Target, the tail terminator from Akkermansia: MMTQADCLIKAVIACLKARFRKDRGNTERGIPDGFPVPLKMAVDEDREGKEYALFQAAEMEEIVAGYCTYHAGISVELHLDANDRTADEIRMLQAWMEERLKEVDRAGLNAVESPRPYRNFLVIGKVRLGPAQDAAAEEGAFAVTWKMTVPVQF

Starting minibinder, 92 residues: MSPETKRRYMQATELAFDIINLVRVKAQTDKEAQKALLELAEVFEDLLDAYFDGEELDEVEAVERALRIGYRVLPDSKKLQKVKERFKEQNS

Backbone model:
């Protein structure tokens, strides 16, 4: 069963995928095929590569008691293979992900609702993105994380 | 912000949420109500910005906007009329 937080996270991923599709063929970034790693909600059982962006629910802080409203936390963790990428490439991919995360907003998230809209969530405030933080990574790996906060009614 | 001003913004926020909740029921099946919800979410963002970030806002006008949006899709709602009456009493 998909939780209400999972529905919100899927909407975040959908917004990002749409933006990365618009980036395809952007010669200023030198990346004609779009963002090179999958955006996922769970690390799938070792059948996938070492590179991915993981989106998970984080802490929820209640806004107005009795109205099912929260500052919903979403953790975004980018994992790259430092053995296969240059430092410049890692820096560019991190910056690219951060730019697109900063563009996630109320209007965009509310637009990706299911055929039964607003049953799962309604974004009711300004989406905020915290600064990039280094994350724990094995030798030869690079990991960075952001915390997104979404004011939402479930 | 003063305790009185904070109380006024929270009262406005609660009224706006009561309106959102009523419209959200209709929005399960009605596309105009879905559009109204998106407009109401914008009003609520203004109220939250005022309450948490100290932005300037005429909270009475914000609730009046929310009521107009609500009545557009719920013109005969007794529950919405009760919200309007509570709003008037709070601002008399």
């Amino acid at each position: 069963m998909m939780t209400q937080a999972d529905c919100l996270i899927k909407a975040v991923i959908a917004c990002l995928k749409a933006r990365f599709r618009k980036d395809r063929g952007n010669t200023e970034r030198g990346i004609p095929d779009g963002f090179p790693v999958p955006l996922k909600m769970a690390v799938d059982e070792d059948r996938e590569g070492k590179e991915y962006a993981l989106f998970q629910a984080a802490e929820m802080e209640e806004i107005v008691a009795g109205y099912c409203t929260y500052h919903a936390g979403i953790s975004v963790e980018l994992h790259l293979d430092a053995n296969d990428r240059t430092a410049d490439e890692i820096r560019m991919l991190q910056a690219w992900m951060e730019e697109r995360l900063k563009e996630v907003d109320r209007a965009g998230l509310n637009a990706v609702e299911s055929p039964r809209p607003y049953r799962n969530f309604l974004v009711i405030g300004k989406v905020r993105l915290g600064p990039a933080q280094d994350a724990a990574a094995e030798e030869g790996a690079f990991a960075v994380t952001w915390k997104m906060t979404v004011p939402v009614q479930f | 912000m003063s305790p009185e001003t904070k109380r006024r913004y929270m009262q406005a926020t609660e009224l706006a949420f009561d309106i959102i909740n009523l419209v959200r029921v209709k929005a399960q099946t009605d596309k105009e109500a879905q559009k109204a919800l998106l407009e109401l979410a914008e009003v609520f963002e203004d109220l939250l910005d005022a309450y948490f970030d100290g932005e300037e806002l005429d909270e009475v006008e914000a609730v009046e906007r929310a009521l107009r949006i609500g009545y557009r899709v719920l013109p005969d709602s007794k529950k919405l009329q009760k919200v309007k009456e509570r709003f008037k009493e709070q601002n008399s």

The site consists mostly of target loops, met by two binder helices. On helix 1, binder F17 rests against target Y67, T69, I124 and Q153, while binder D18, N21 and R24 supply hydrogen bonds. On helix 2, binder L37, A41, F44, L48 and F52 cover the nonpolar target residues L122, I124 and I63. Binder E45, D49 and D53 form salt bridges with target R106, K126 and R128, respectively.

All structures and binding effects here are computed, and only experiments could confirm them. Each design edits the reference, the best binder so far, which at first is the starting sequence.

What does R24E/L48Y do, with one edit on each helix?

Result: A large predicted loss. Binder R24 hydrogen-bonds to target Q153 and the backbone of Y118, whereas the shorter, acidic E24 only grazes Q153. Binder Y48 leaves target I124 for a hydrogen bond to H71 and contact with G125 and P151. Binder E45 also loses its backbone hydrogen bond to target I124. Either edit could be responsible.

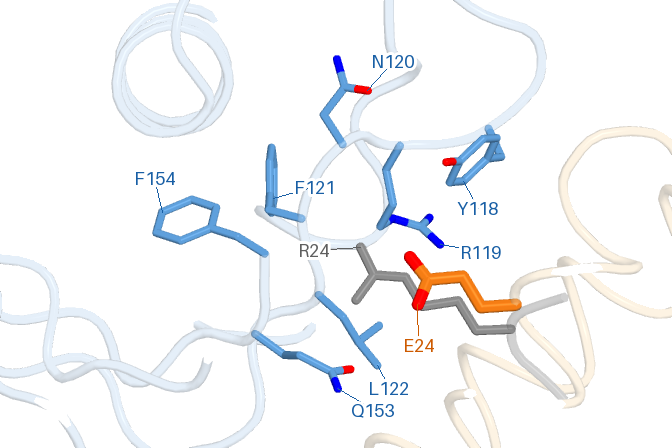
R24E is shown with the old side chain in gray, the new one in orange, and target residues including Y118, Q153 and F154 in blue. In every panel, a dashed line is a polar contact in that particular model; some don't hold up in repeat predictions, and the text doesn't count them.

How does F17W, a larger aromatic ring on helix 1, fare?

Result: The predicted loss is large. The binder can no longer be placed reliably on the target. Tryptophan may be too bulky for the space that phenylalanine occupies among target Y67, T69, I124 and Q153.

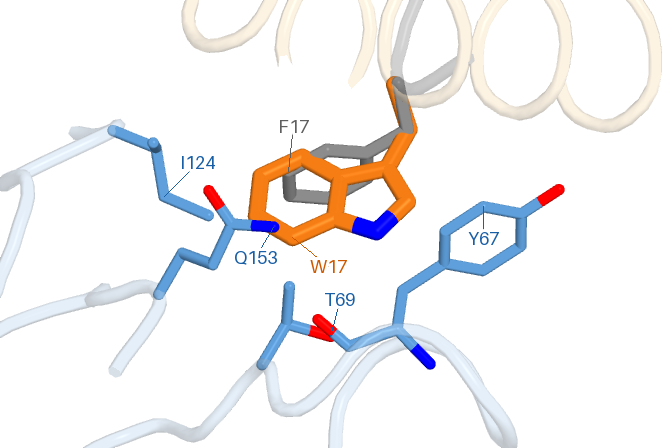
F17W is overlaid on the reference pose beside target Y67, T69, I124 and Q153.

What happens when E14K/L38R adds positive charge to both helices?

Result: A predicted gain, and both edits enter the reference. Binder K14 lies against target V64 and Y67, which E14 hardly reaches. Binder R38 trades leucine's contact with target N110 for packing and a hydrogen bond with Y118. Long side chains with polar tips plausibly suit these loop tyrosines, although neither edit can be credited separately.

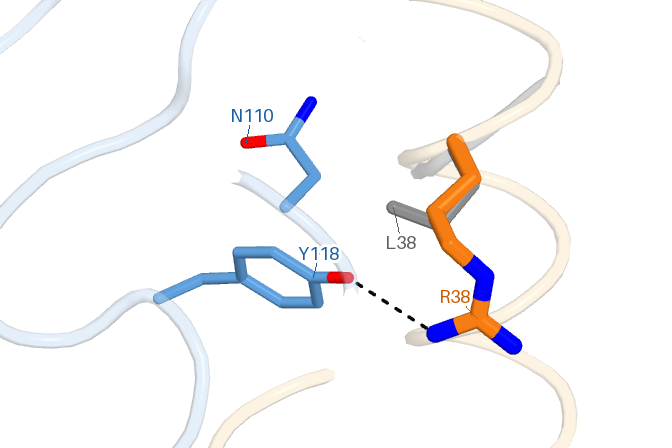
L38R appears with target N110 and Y118.

How does M10I/R38Q compare with this reference?

Result: It gives a predicted loss. On helix 1, binder M10 touches target V64, but the branched I10 makes no lasting contact. Binder Q38 keeps the hydrogen bond to target Y118 without arginine's packing. Shorter reach at either position could account for the difference.

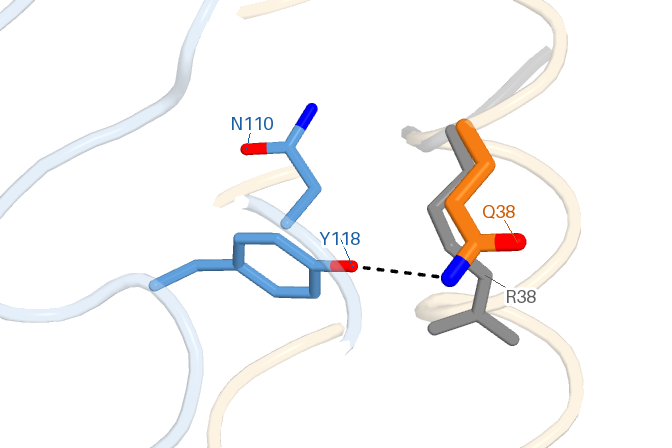
R38Q is drawn beside target N110 and Y118.

What follows from reversing a charge on helix 2 with E45K?

Result: A loss is predicted. Binder E45 pairs with target R106, forms a backbone-to-backbone hydrogen bond with I124, and touches G125 and K126. With K45 the binder sits differently, placing the lysine against target D88 and near the positive R91. Removing the acidic partner of R106 probably disfavors the original arrangement.

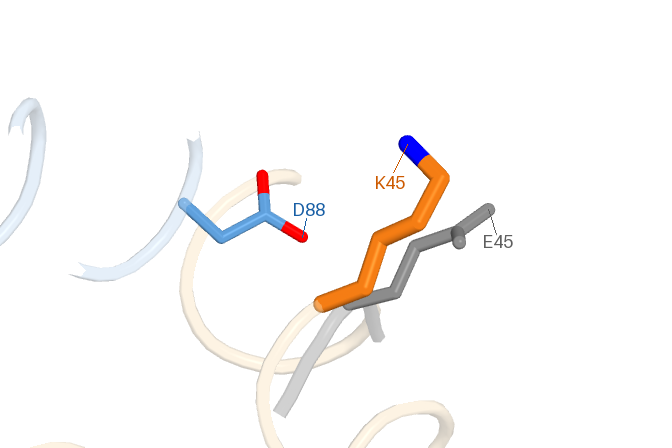
E45K is shown near target D88, with the reference binder overlaid on the variant's pose.

What is the effect of F17Q/R38Y?

Result: A large predicted loss, with no dependable binding pose. Binder Q17 puts a polar amide where a nonpolar ring meets target Y67 and I124, and Y38 replaces the flexible arginine at target Y118 with a rigid ring. Their separate effects are unknown.

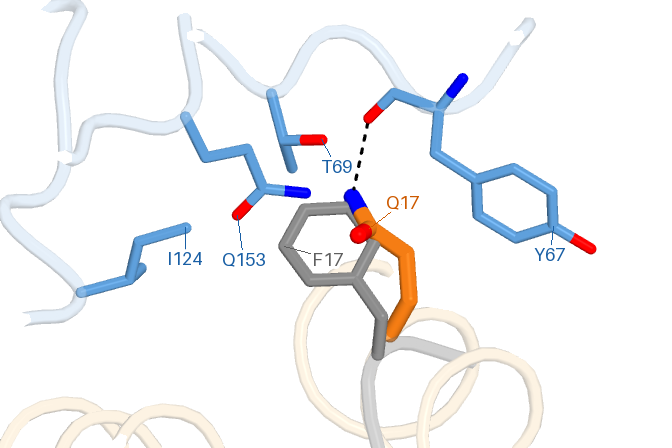
F17Q is drawn with target Y67, T69, I124 and Q153.

Where does the chemically conservative pair Q28N/L37I land?

Result: It brings a large predicted loss. Binder position 28, on helix 1, only skims the target loop around R119 with either residue. On helix 2, I37 keeps leucine's contact with target Y118 and adds L122. Binder R38 stops packing against Y118, while R24 exchanges packing against target Q153 for a hydrogen bond to its backbone. These mixed changes do not explain the size of the loss.

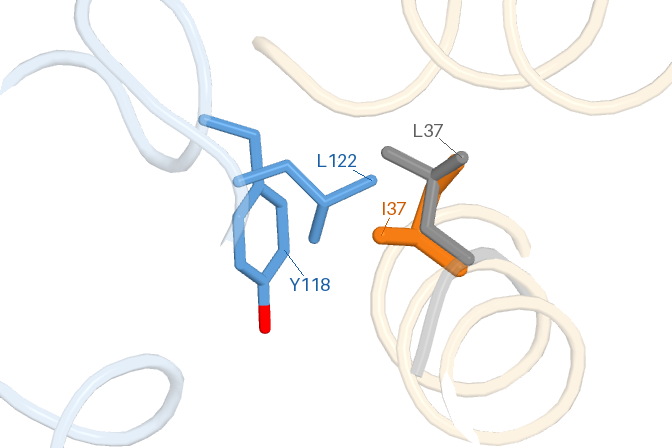
L37I appears beside target Y118 and L122.

What does Q34W do on helix 2?

Result: The design shows a large predicted loss. Binder Q34 lies against target P117 and Y118, whereas W34 meets Y118 and R119. Elsewhere, binder R24 loses its hydrogen bond to the Y118 backbone, and binder F17 and D18 lose packing against target I124 and Y67, respectively. The bulky ring may disturb how helix 1 is seated.

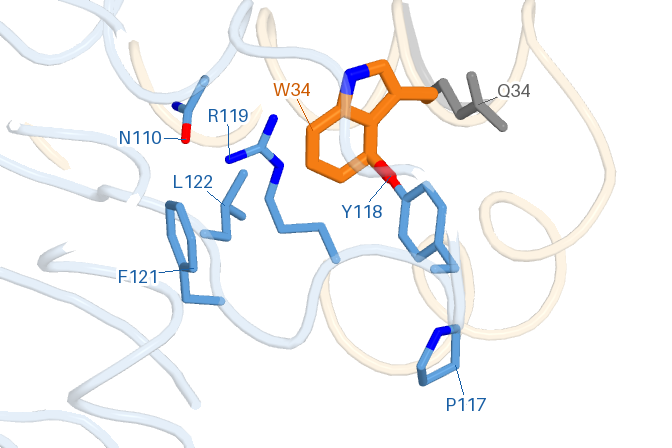
Q34W is shown among target residues including P117, Y118 and R119.

How do two aromatic edits on helix 1, M10W/F17Y, fare?

Result: A large loss is predicted, and the binder's placement becomes uncertain. W10 adds bulk where methionine meets target V64, and Y17 adds a hydroxyl to the ring facing target Y67, T69 and I124. Crowding at position 17 would agree with F17W, but W10 may also contribute.

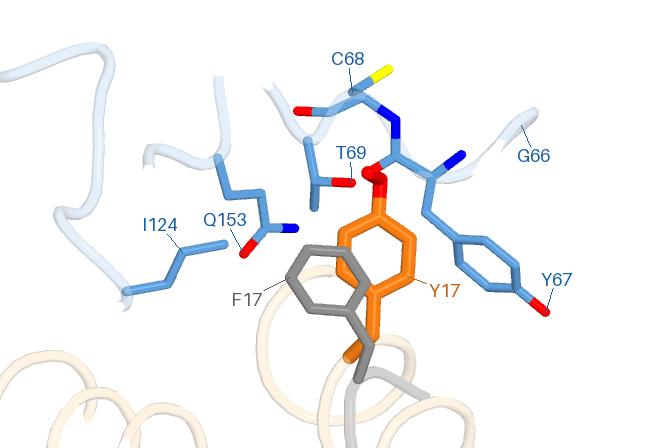
F17Y appears with target residues including Y67, T69, I124 and Q153.

What happens when F44D replaces a ring on helix 2 with an acid?

Result: The outcome is a large predicted loss, and no reliable pose emerges. Binder F44 rests against target I124. A carboxylate beside that hydrocarbon side chain would probably give up contact with water without finding a compensating charge.

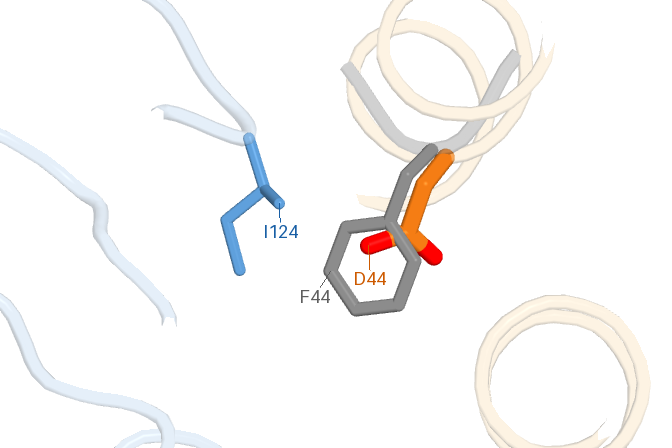
F44D is overlaid on the reference pose next to target I124.

What comes of K14R/E45D, which preserves both charges?

Result: A large predicted loss, with the binding arrangement left unresolved. Binder R14 brings a broader tip to the position facing target V64 and Y67. D45 is one carbon shorter than glutamate and might struggle to reach target R106 while its backbone bonds to I124. This design alone cannot separate the two edits.

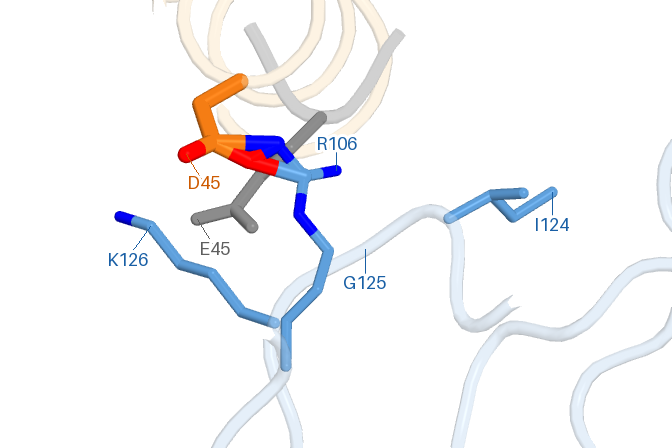
E45D is drawn with target R106, I124, G125 and K126.

How do the neighboring helix 1 edits T13M/K14R compare?

Result: They yield a predicted gain and join the reference. Binder T13 only brushes target V64, and M13 has no consistent target contact. R14 keeps lysine's packing against target Y67 but not V64, while binder L48 picks up target P151. The contacts offer no clear explanation. Since R14 is accepted here, E45D becomes the likelier cause of the previous loss.

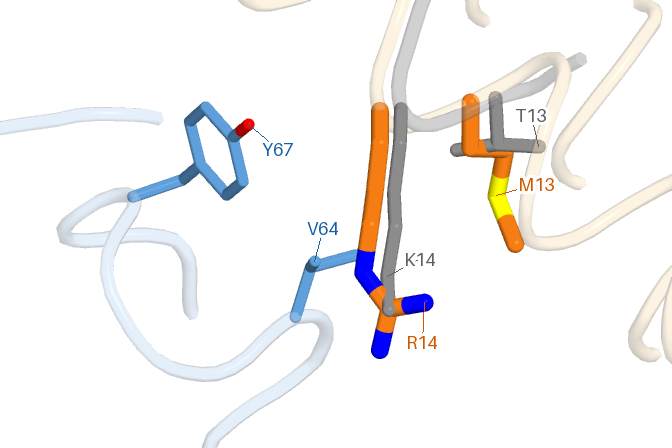
K14R and T13M appear with target V64 and Y67.

What does restoring the starting leucine with R38L do?

Result: The prediction is essentially unchanged, so the reference keeps R38. Binder L38 touches target N110 in place of arginine's packing and hydrogen bond with Y118. Binder Q28 gains contact with Y118, while R24 loses hydrogen bonds to the target backbone at Y118 and F154. Arginine at position 38 appears dispensable in this setting.

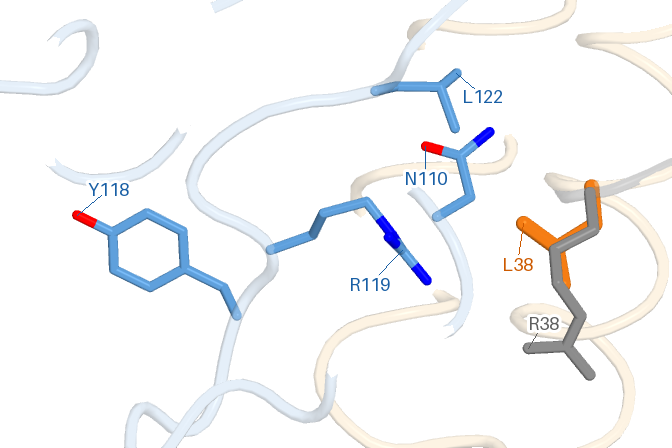
R38L is shown with target N110, Y118, R119 and L122.

How does F17L, a smaller nonpolar side chain, fare?

Result: A gain is predicted, and L17 is carried into the reference. Binder F17 by now touches target V64, Y67, T69, I124 and Q153, whereas leucine keeps only V64, Y67 and T69. The narrower contact does not itself explain the gain. Together with F17W, it suggests that a compact nonpolar group fits here with less strain.

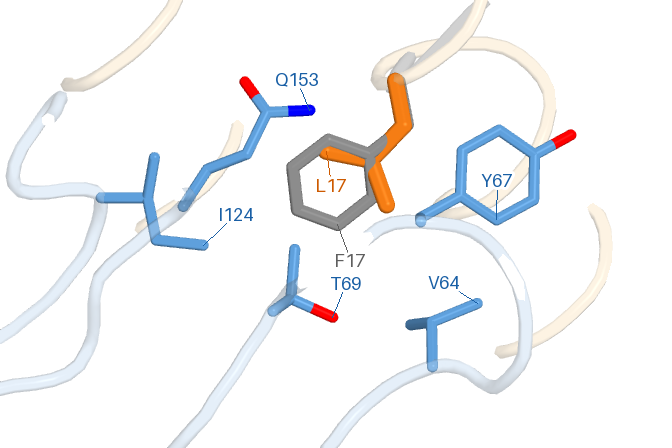
F17L is drawn among target V64, Y67, T69, I124 and Q153.

What is the effect of E45N/L48W on helix 2?

Result: The pair produces a large predicted loss. Neutral binder N45 hydrogen-bonds to target R106 but lacks glutamate's salt bridge and backbone bond to I124. Binder W48 leaves target I124 for I63, H71 and P151. Binder E42 now forms a salt bridge with R106, evidently without making up the difference. Both edited positions let go of I124, which may underlie the loss.

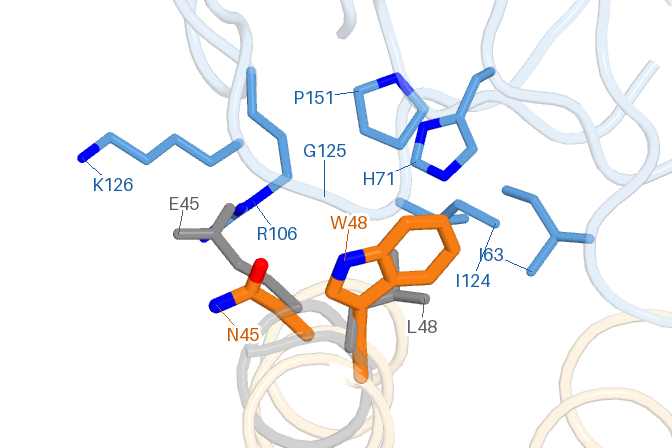
E45N and L48W appear with target residues including I63, H71, R106, I124 and P151.

What happens with the adjacent edits F44Y/E45W?

Result: A large predicted loss, with no trustworthy placement of the binder. Y44 adds a hydroxyl to the ring beside target I124, and W45 replaces the acid paired with target R106 with a bulky, neutral ring. The other designs edited at position 45 cast suspicion on W45, but Y44 cannot be cleared.

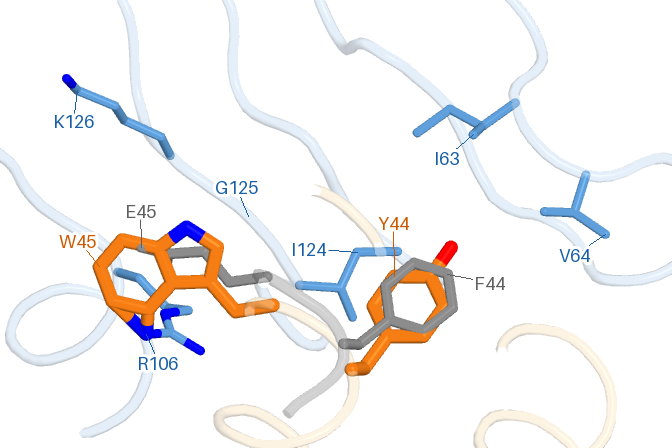
E45W and F44Y are drawn with target residues including R106, I124, G125 and K126.

How does R38L/F44S compare with the reference?

Result: The two are about level in the prediction, and the reference stays. Binder L38 retains contact with target N110 and Y118 but loses the hydrogen bond. S44 still touches target I124 and adds a hydrogen bond to its backbone, which may offset the missing ring. This suggests that the trouble with F44D lies more in introducing aspartate than in removing phenylalanine.

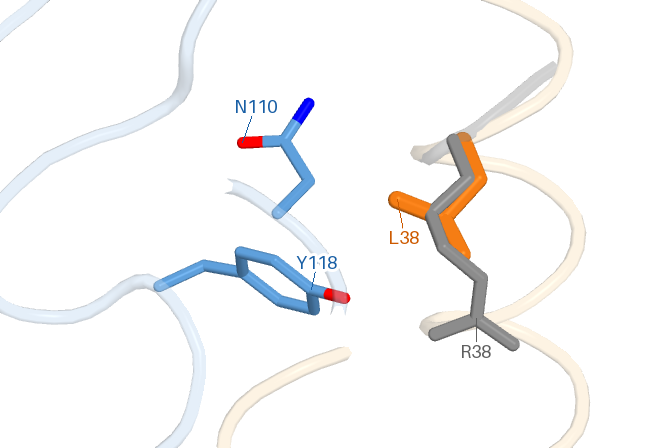
R38L appears beside target N110 and Y118.

The best design overall carries T13M/E14R/F17L/L38R relative to the start. It shows a large predicted gain over that sequence, and its interface is modelled with confidence.

Its sequence is: MSPETKRRYMQAMRLALDIINLVRVKAQTDKEAQKALRELAEVFEDLLDAYFDGEELDEVEAVERALRIGYRVLPDSKKLQKVKERFKEQNS

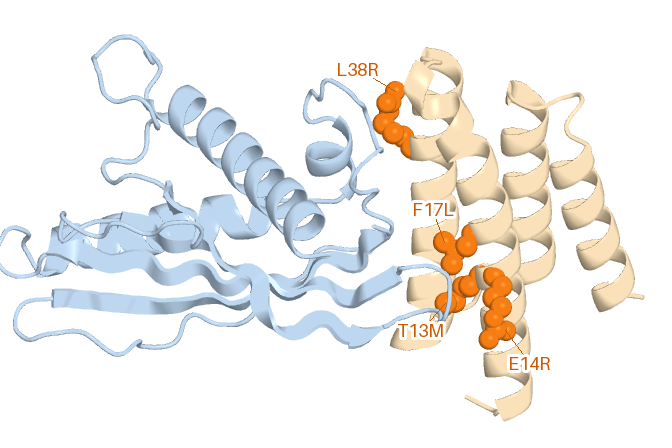
The whole final complex shows the target in pale blue, the binder in pale orange, and the side chains that differ from the start as orange spheres.

On binder helix 1, the predictions favor a compact nonpolar residue at position 17, facing target V64, Y67 and T69. Leucine ranks above phenylalanine, and tryptophan far below it. The favored designs also place lysine or arginine at position 14 against target Y67, although these edits never appear alone. They keep binder M10 against target V64, D18 bonded to Y67, N21 bonded to Q153, and the long R24 reaching the target backbone around Y118 and Q153.

On binder helix 2, the predictions favor glutamate at position 45, pairing with target R106 while its backbone bonds to I124. Every design that replaces it shows a predicted loss, though only E45K is tested alone. Position 38 accepts arginine or leucine, and position 44 accepts phenylalanine or, alongside L38, serine. The best design also keeps binder L48 against target I124, F52 against I63, and D49 and D53 paired with K126 and R128, although edits at 49, 52 and 53 are untested.

The clearest things to avoid in the binder are tryptophan at 17 or 34, aspartate at 44 and lysine at 45. R24E and large aromatics at 48 are suspect on the evidence of paired edits, and even the conservative Q28N/L37I is disfavored. Overall, the predictions favor nonpolar side chains that fit the target's loops without crowding, hydrogen bonds to its exposed backbone, and acidic partners for its basic residues around I124.